# Varying a minibinder against a Bacteroidales lysozyme

An arginine stands out from a helix of the target, a lysozyme from Bacteroidales (possibly one domain of it). Its side chain offers a binder a positive charge, hydrogen-bond donors and a long stem to pack against. Here we follow variants of a 66-residue minibinder modelled at this site. All structures are computed, and the effect of each mutant is deduced from its predicted interface, with nothing measured.

Target sequence: MIYNLIRRHEGLRLHAYRCEGGMWTVGYGHTADVNAGTTVTEDEAMRLLREDVAEVRGRIEHMCAQDGVTLSAVQADALTSFAFNVGTEALRRSTLWSLVKRDPGDPAIAREFSRWVYGGGRRLPGLVKRREEEAALYFS

Starting binder: RKLTEAEKAELRQLIDRLRNSGIGSPENKEAFDRILDFVKVSSEAIKILGKKISPELLKAFSRYYQ

Folding the sequences together gives this model.
Amino acid sequence: MIYNLIRRHEGLRLHAYRCEGGMWTVGYGHTADVNAGTTVTEDEAMRLLREDVAEVRGRIEHMCAQDGVTLSAVQADALTSFAFNVGTEALRRSTLWSLVKRDPGDPAIAREFSRWVYGGGRRLPGLVKRREEEAALYFS
Amino acid sequence: RKLTEAEKAELRQLIDRLRNSGIGSPENKEAFDRILDFVKVSSEAIKILGKKISPELLKAFSRYYQ
Repeated sequence: MIYNLIRRHEGLRLHAYRCEGGMWTVGYGHTADVNAGTTVTEDEAMRLLREDVAEVRGRIEHMCAQDGVTLSAVQADALTSFAFNVGTEALRRSTLWSLVKRDPGDPAIAREFSRWVYGGGRRLPGLVKRREEEAALYFS
Repeated sequence: RKLTEAEKAELRQLIDRLRNSGIGSPENKEAFDRILDFVKVSSEAIKILGKKISPELLKAFSRYYQ
């Protein structure tokens, strides 16, 4: 479930490109050790995706342990997809995480997912759809 | 354009405020908006910001703030 969600929203790029935030990116949203000349095969892109998802999931598990938070599997998957896109540091510092820490079942959590939709000063339909899907997963 | 030393000092204070306040707080938003004013007019401001804030976190701010 989580891999298909991320693949659907990140897309696949075999040749490095510079994303909206100015970072070199390749594969399914992979940024570590990427520069202008970097290329990957589809198999390498999938391997990097698994590694990147595992790293994000591990960081969220650590945050949960530190803050005394217990998440269901779908809640963890939703937050992993979110943090994959915006970064685990951003999640940790977000109002979204503050609400999760107080009550993982708080319906306001869906509203906070929907706040993370801008790019280039504009509301991006692709991000709106992603946040809606992530919120639906969270509460599924 | 190049920043004066006073402008660099102000920018560094704003960056510290941005790093140390929660995303969504009034303090964080104010710092973000003020930093954008520097970035609009100075590539040097972009370089200073990039040394202090990861590209991932910068992207995150842009996802939340209009």

At the start, target Arg93 forms hydrogen bonds with the backbone of binder Leu18 and Arg19 in helix 1, and of Ser21 and Ile23 in the following loop. In the binder's helix 4, Arg63 and Tyr64 lie against target Trp116. Each mutant is compared with the parent, meaning the best design so far, and mutations always refer to the binder.

## 1. p.Leu18Val and p.Lys59Tyr

Leu18 bonds to target Arg93 through its backbone, while Lys59 in helix 4 grazes target Asn85. The result is a predicted loss, and the parent stays. The mutant has no reliable placement on the target. Valine's weak helix preference might disturb helix 1, but the tyrosine could equally be responsible.

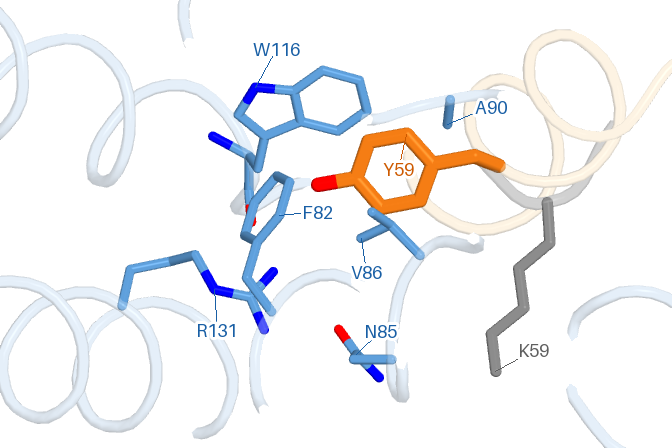
p.Lys59Tyr is overlaid on the parent's pose, with the old side chain gray, the new one orange and target residues, including Asn85, Val86 and Trp116, blue. In every panel, a dashed line is a polar contact in that particular model; a bond that most other predictions lack is treated as absent in the text.

## 2. p.Ser21Tyr and p.Gly22Glu

In the loop, the Ser21 backbone bonds to target Arg93, which Gly22 only brushes. This pair is predicted to be deleterious and is dropped. Its contacts are uncertain, though two larger side chains may be hard to fit into this turn.

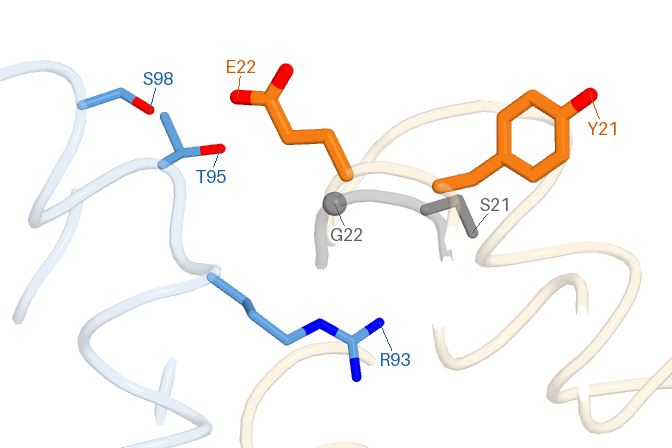
p.Ser21Tyr and p.Gly22Glu are overlaid on the parent's pose near target Arg93, Thr95 and Ser98.

## 3. p.Gly22Ala and p.Arg63Asn

Gly22 makes little contact. Arg63 forms a salt bridge with target Glu20, rests on Trp116 and Leu127, and bonds to the backbone of Val117 and Tyr118. The predicted effect is positive, making this mutant the parent.

Asn63 gives up the salt bridge but keeps the Trp116 packing and backbone pairing, while Ala22 skims the target around Arg93. Binder Leu57 now meets target Arg93, and binder Ala60 replaces Ile23 against target Ala90, although Ser21 loses its hydrogen bond. Helix 4 may be better seated, but neither mutation can be credited alone.

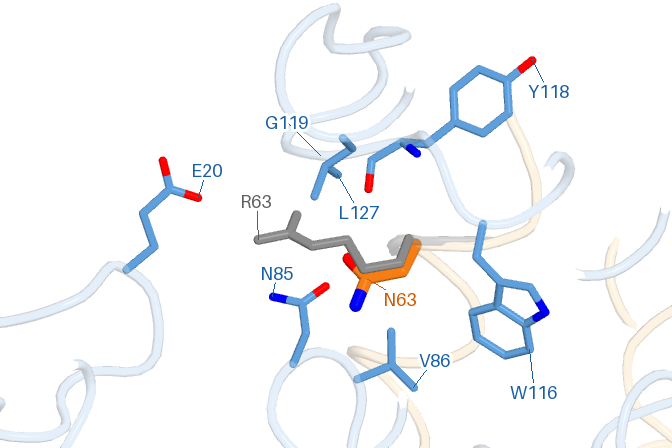
p.Arg63Asn is shown with target Glu20, Trp116, Tyr118 and Leu127.

## 4. p.Ser62Asp and p.Asn63Ser

Ser62 in helix 4 lightly contacts target Tyr118, and Asn63 holds the target's Trp116 to Tyr118 stretch. A large predicted loss leaves the parent in place. No dependable pose emerges to explain it, and the new charge at position 62 is only one possible cause.

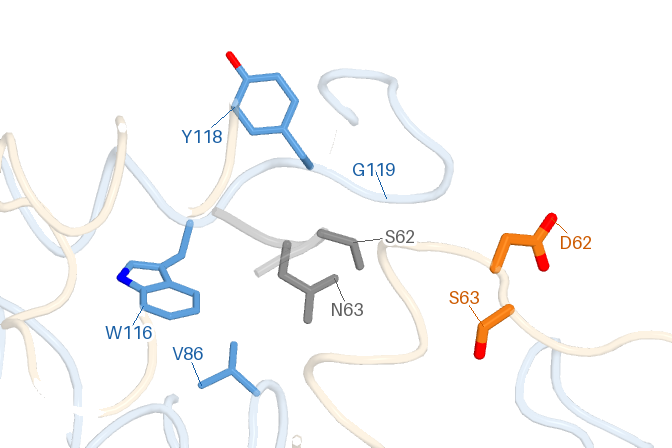
p.Ser62Asp and p.Asn63Ser are overlaid on the parent's pose beside target Trp116 and Tyr118.

## 5. p.Leu57Glu and p.Phe61Tyr

Both positions lie in helix 4, where Leu57 leans on target Arg93 and Phe61 has no consistent target contact. The pair brings a predicted gain and is carried forward.

Glu57 forms a salt bridge with Arg93, and Tyr61 hydrogen-bonds to the same residue. A carboxylate and a hydroxyl probably suit the arginine's charged tip better than two nonpolar groups do, although their separate contributions are unknown.

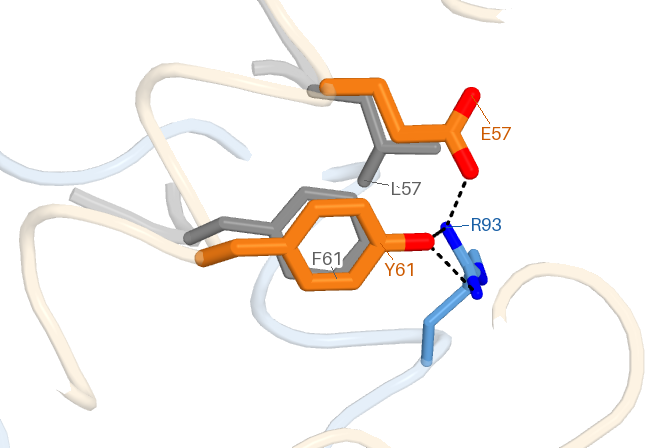
p.Leu57Glu and p.Phe61Tyr appear with target Arg93.

## 6. p.Ile23Pro and p.Asn63Arg

Loop residue Ile23 nestles against target Arg93 and Trp116 and pairs with the backbone of Arg93 and Thr95. In this parent, Asn63 contacts target Trp116 and the Tyr118 backbone. The predicted effect is strongly negative, so neither change is kept.

The mutant cannot be placed with confidence. Proline is the likelier cause, since it lacks a backbone amide hydrogen to donate, whereas Arg63 is accommodated in the starting model.

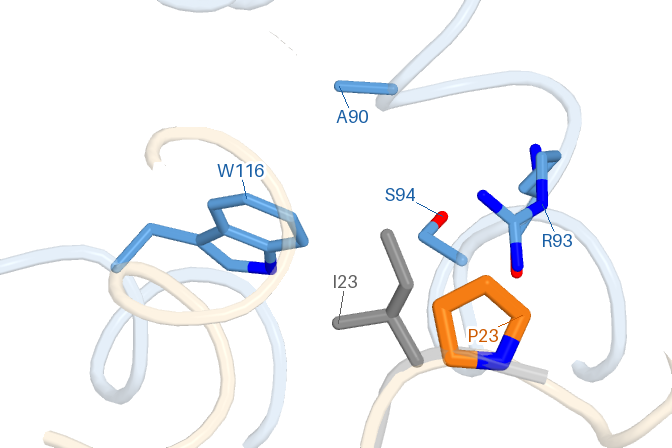
p.Ile23Pro is overlaid on the parent's pose among target Ala90, Arg93, Ser94 and Trp116.

## 7. p.Tyr64Phe and p.Gln66Val

Tyr64 hydrogen-bonds to target Glu112 and Arg115 and lies against Arg115 and Trp116. The terminal Gln66 grazes target Tyr118, Gly121 and Arg122. This mutant is predicted to be highly deleterious and is set aside.

Phe64 retains the packing without the hydrogen bonds, and Val66 remains peripheral. Binder Asn63 loses its hold on target Trp116 and Tyr118, while binder Gly24 and Glu56 gain contacts with target Arg115 and Glu89, respectively. The cost may lie in this rearrangement, so we cannot conclude that the hydroxyl is required.

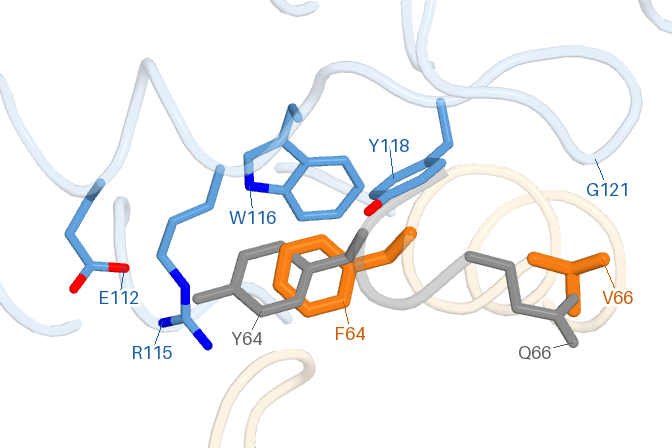
p.Tyr64Phe and p.Gln66Val are shown with target Glu112, Arg115, Trp116 and Tyr118.

## 8. p.Ala60Gly and p.Tyr61Arg

Ala60 in helix 4 just reaches target Ala90 and Trp116, and Tyr61 bonds to target Arg93. The predicted loss is large, and the parent stands. Although the pose is uncertain, glycine could loosen the helix, and the new arginine could repel Arg93.

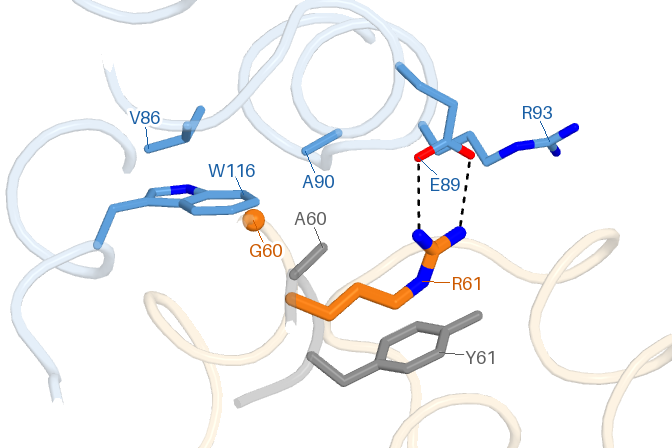
p.Ala60Gly and p.Tyr61Arg appear near target Glu89, Ala90, Arg93 and Trp116.

## 9. p.Gly24Ser and p.Asn63Tyr

Gly24 in the loop brushes target Thr95, while Asn63 sits against target Trp116 and bonds to Tyr118. With a strongly negative predicted effect, the pair is discarded. No clear binding mode results. Tyrosine may crowd the backbone pairing, or the loop may need glycine's flexibility.

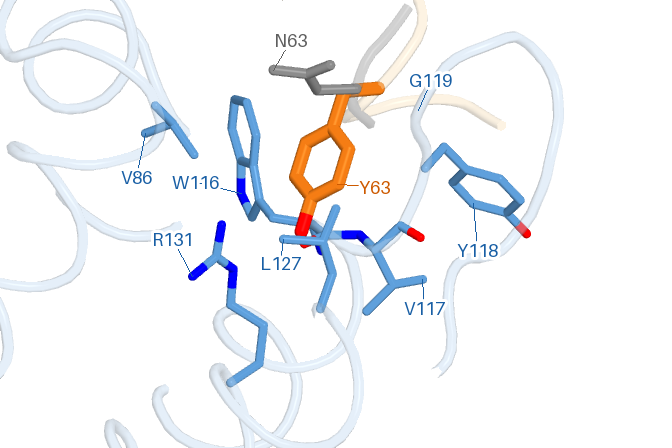
p.Asn63Tyr is overlaid on the parent's pose with target Val86, Trp116, Tyr118 and Leu127.

## 10. p.Ser25Asn and p.Asn63Ile

Loop residue Ser25 has a marginal contact with target Thr95, and Asn63 meets target Trp116 and Tyr118. The outcome is a large predicted loss, so the parent is retained.

Asn25 still grazes Thr95. Ile63 packs against target Val86 and Trp116 and pairs with the Val117 and Tyr118 backbone. These plausible contacts do not explain the loss.

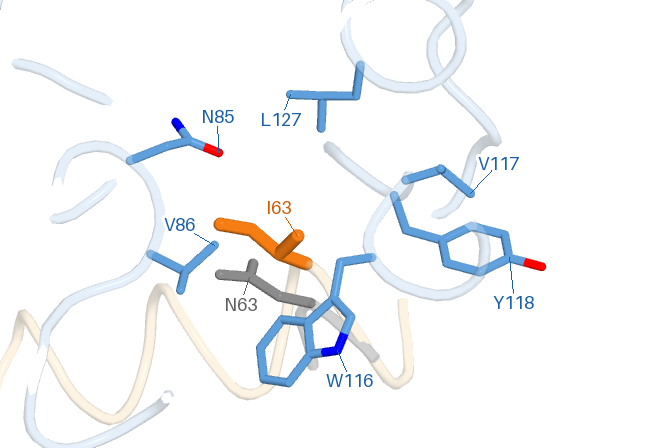
p.Asn63Ile is shown among target Val86, Trp116, Val117 and Tyr118.

## 11. p.Leu18Gln and p.Tyr61Val

Leu18 and Tyr61 both hydrogen-bond to target Arg93, from different helices. Replacing them is predicted to be very deleterious, and both stay as they are. The modelled complex is unreliable, but valine cannot supply tyrosine's hydrogen bond, and glutamine might weaken the packing of helix 1.

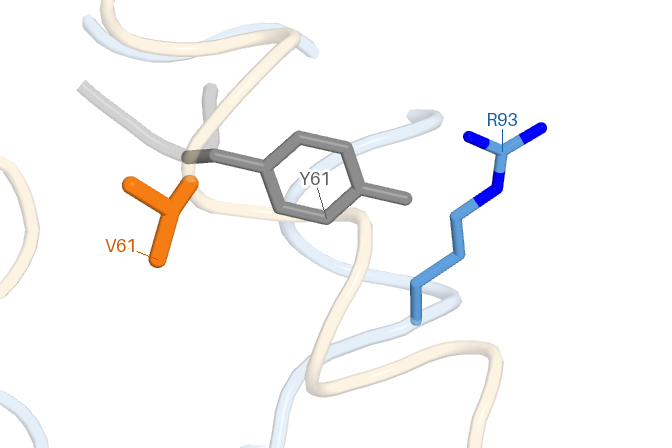
p.Tyr61Val appears beside target Arg93.

## 12. p.Ile23Gln and p.Glu57Trp

Ile23 lies against target Arg93 and Trp116, and Glu57 pairs with the charge of Arg93. A large predicted loss rules this mutant out. Its pose is unresolved. Possible costs are a polar group at a nonpolar contact and the removal of the salt bridge.

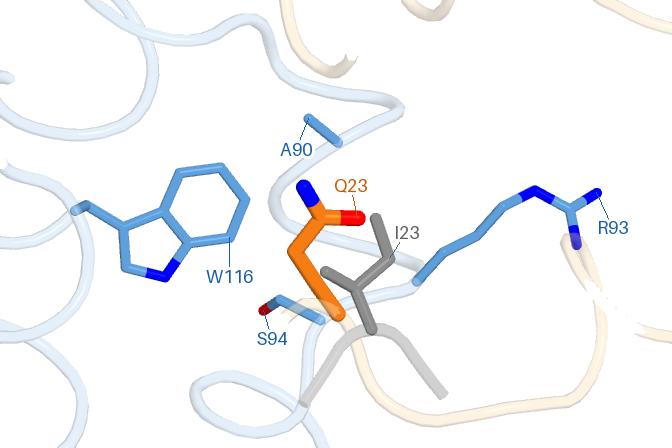
p.Ile23Gln is shown with target Ala90, Arg93, Ser94 and Trp116.

## 13. p.Glu57Asp and p.Tyr64Arg

Glu57 makes the salt bridge to target Arg93, while Tyr64 engages target Glu112, Arg115 and Trp116. The predicted effect is sharply negative, leaving the parent unchanged. New contacts cannot be assigned. Aspartate may be too short to reach well, and Arg64 would bring a like charge near target Arg115.

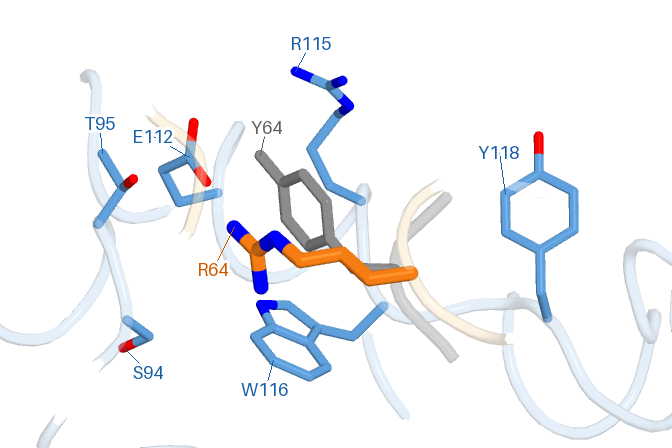
p.Tyr64Arg is overlaid on the parent's pose near target Glu112, Arg115 and Trp116.

## 14. p.Ser21Ala and p.Gly24Ser

These loop residues make only glancing contacts, Ser21 with target Arg93 and Gly24 with target Thr95. The pair gives a large predicted loss and is dropped, with no trustworthy pose. Both mutants containing Ser24 fare poorly, which suggests that the loop's shape depends on glycine, though neither isolates that mutation.

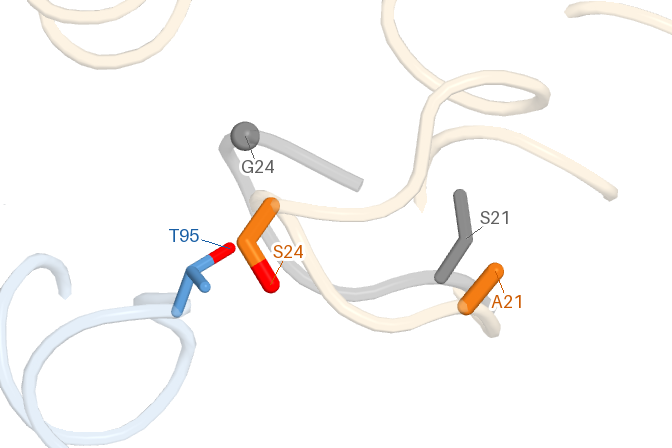
p.Ser21Ala and p.Gly24Ser are overlaid on the parent's pose beside target Thr95.

## 15. p.Asn63Ser and p.Tyr64Met

Asn63 touches target Trp116 and the Tyr118 backbone. Tyr64 covers target Arg115 and Trp116, with hydrogen bonds to Glu112 and Arg115. The combination is predicted to be beneficial and becomes the parent.

Ser63 rests on Trp116 and pairs with the backbone of both Val117 and Tyr118. Met64 preserves tyrosine's packing without its hydrogen bonds, and the backbones of binder Ser21 and Gly24 gain bonds to target Arg93 and Arg115, respectively. A small residue beside a flexible one may let helix and loop settle together. Ser63 also occurs in mutant 4, so that loss probably reflects Asp62 or the different neighbor at position 64.

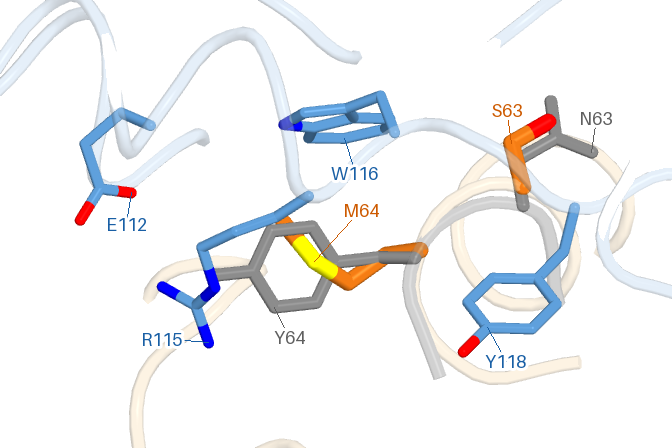
p.Asn63Ser and p.Tyr64Met appear with target Glu112, Arg115, Trp116 and Tyr118.

## 16. p.Ser21Glu and p.Glu57Arg

Both residues engage target Arg93, Ser21 through its backbone and Glu57 through its charge. The predicted loss is large, and neither mutation is kept. No convincing pose is found, but reversing the charge at position 57 plausibly turns attraction into repulsion.

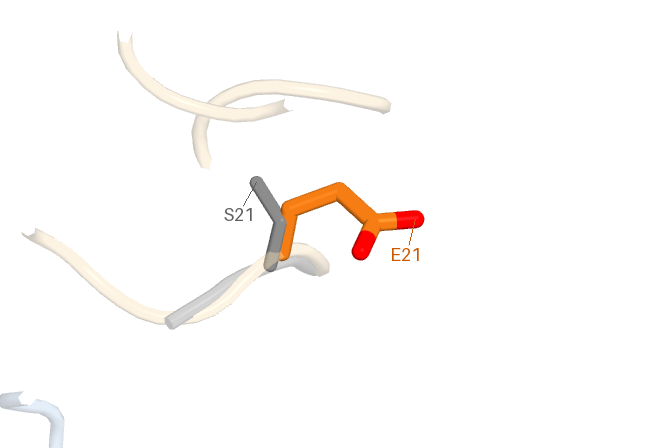
p.Ser21Glu is overlaid on the parent's pose, with no target residue near enough to draw.

## What the target asks of a binder

Mutant 15 is the best design overall, with a confidently modelled interface and a large predicted gain over the start. It carries p.Gly22Ala, p.Leu57Glu, p.Phe61Tyr, p.Arg63Ser and p.Tyr64Met.

Final binder: RKLTEAEKAELRQLIDRLRNSAIGSPENKEAFDRILDFVKVSSEAIKILGKKISPEELKAYSSMYQ

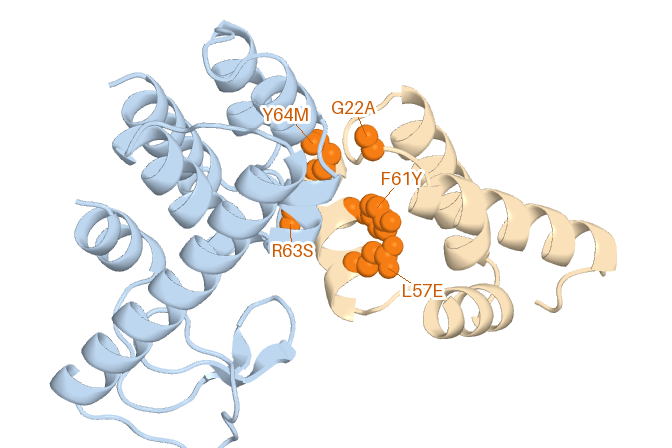
The final complex shows the target in pale blue and the binder in pale orange, with side chains that differ from the start as orange spheres.

The predictions favor surrounding target Arg93 with polar partners: the backbone of binder positions 18, 19, 21 and 23, a glutamate at 57 and a tyrosine at 61. In the binder's loop, they favor a nonpolar isoleucine at 23 against target Arg93 and Trp116, with small residues at 21 and 22 and glycine at 24.

Along target Arg115 to Tyr118, the preferred binder has a small polar residue at 63 that permits backbone pairing, and an uncharged packing side chain at 64. Serine with methionine is the best combination tried.

The models argue against positive charge at binder positions 57, 61 and 64, proline or glutamine at 23, aspartate at 62, and bulk at 21, 22 or 63. Because every mutant changes two residues, each preference remains an inference from paired mutations.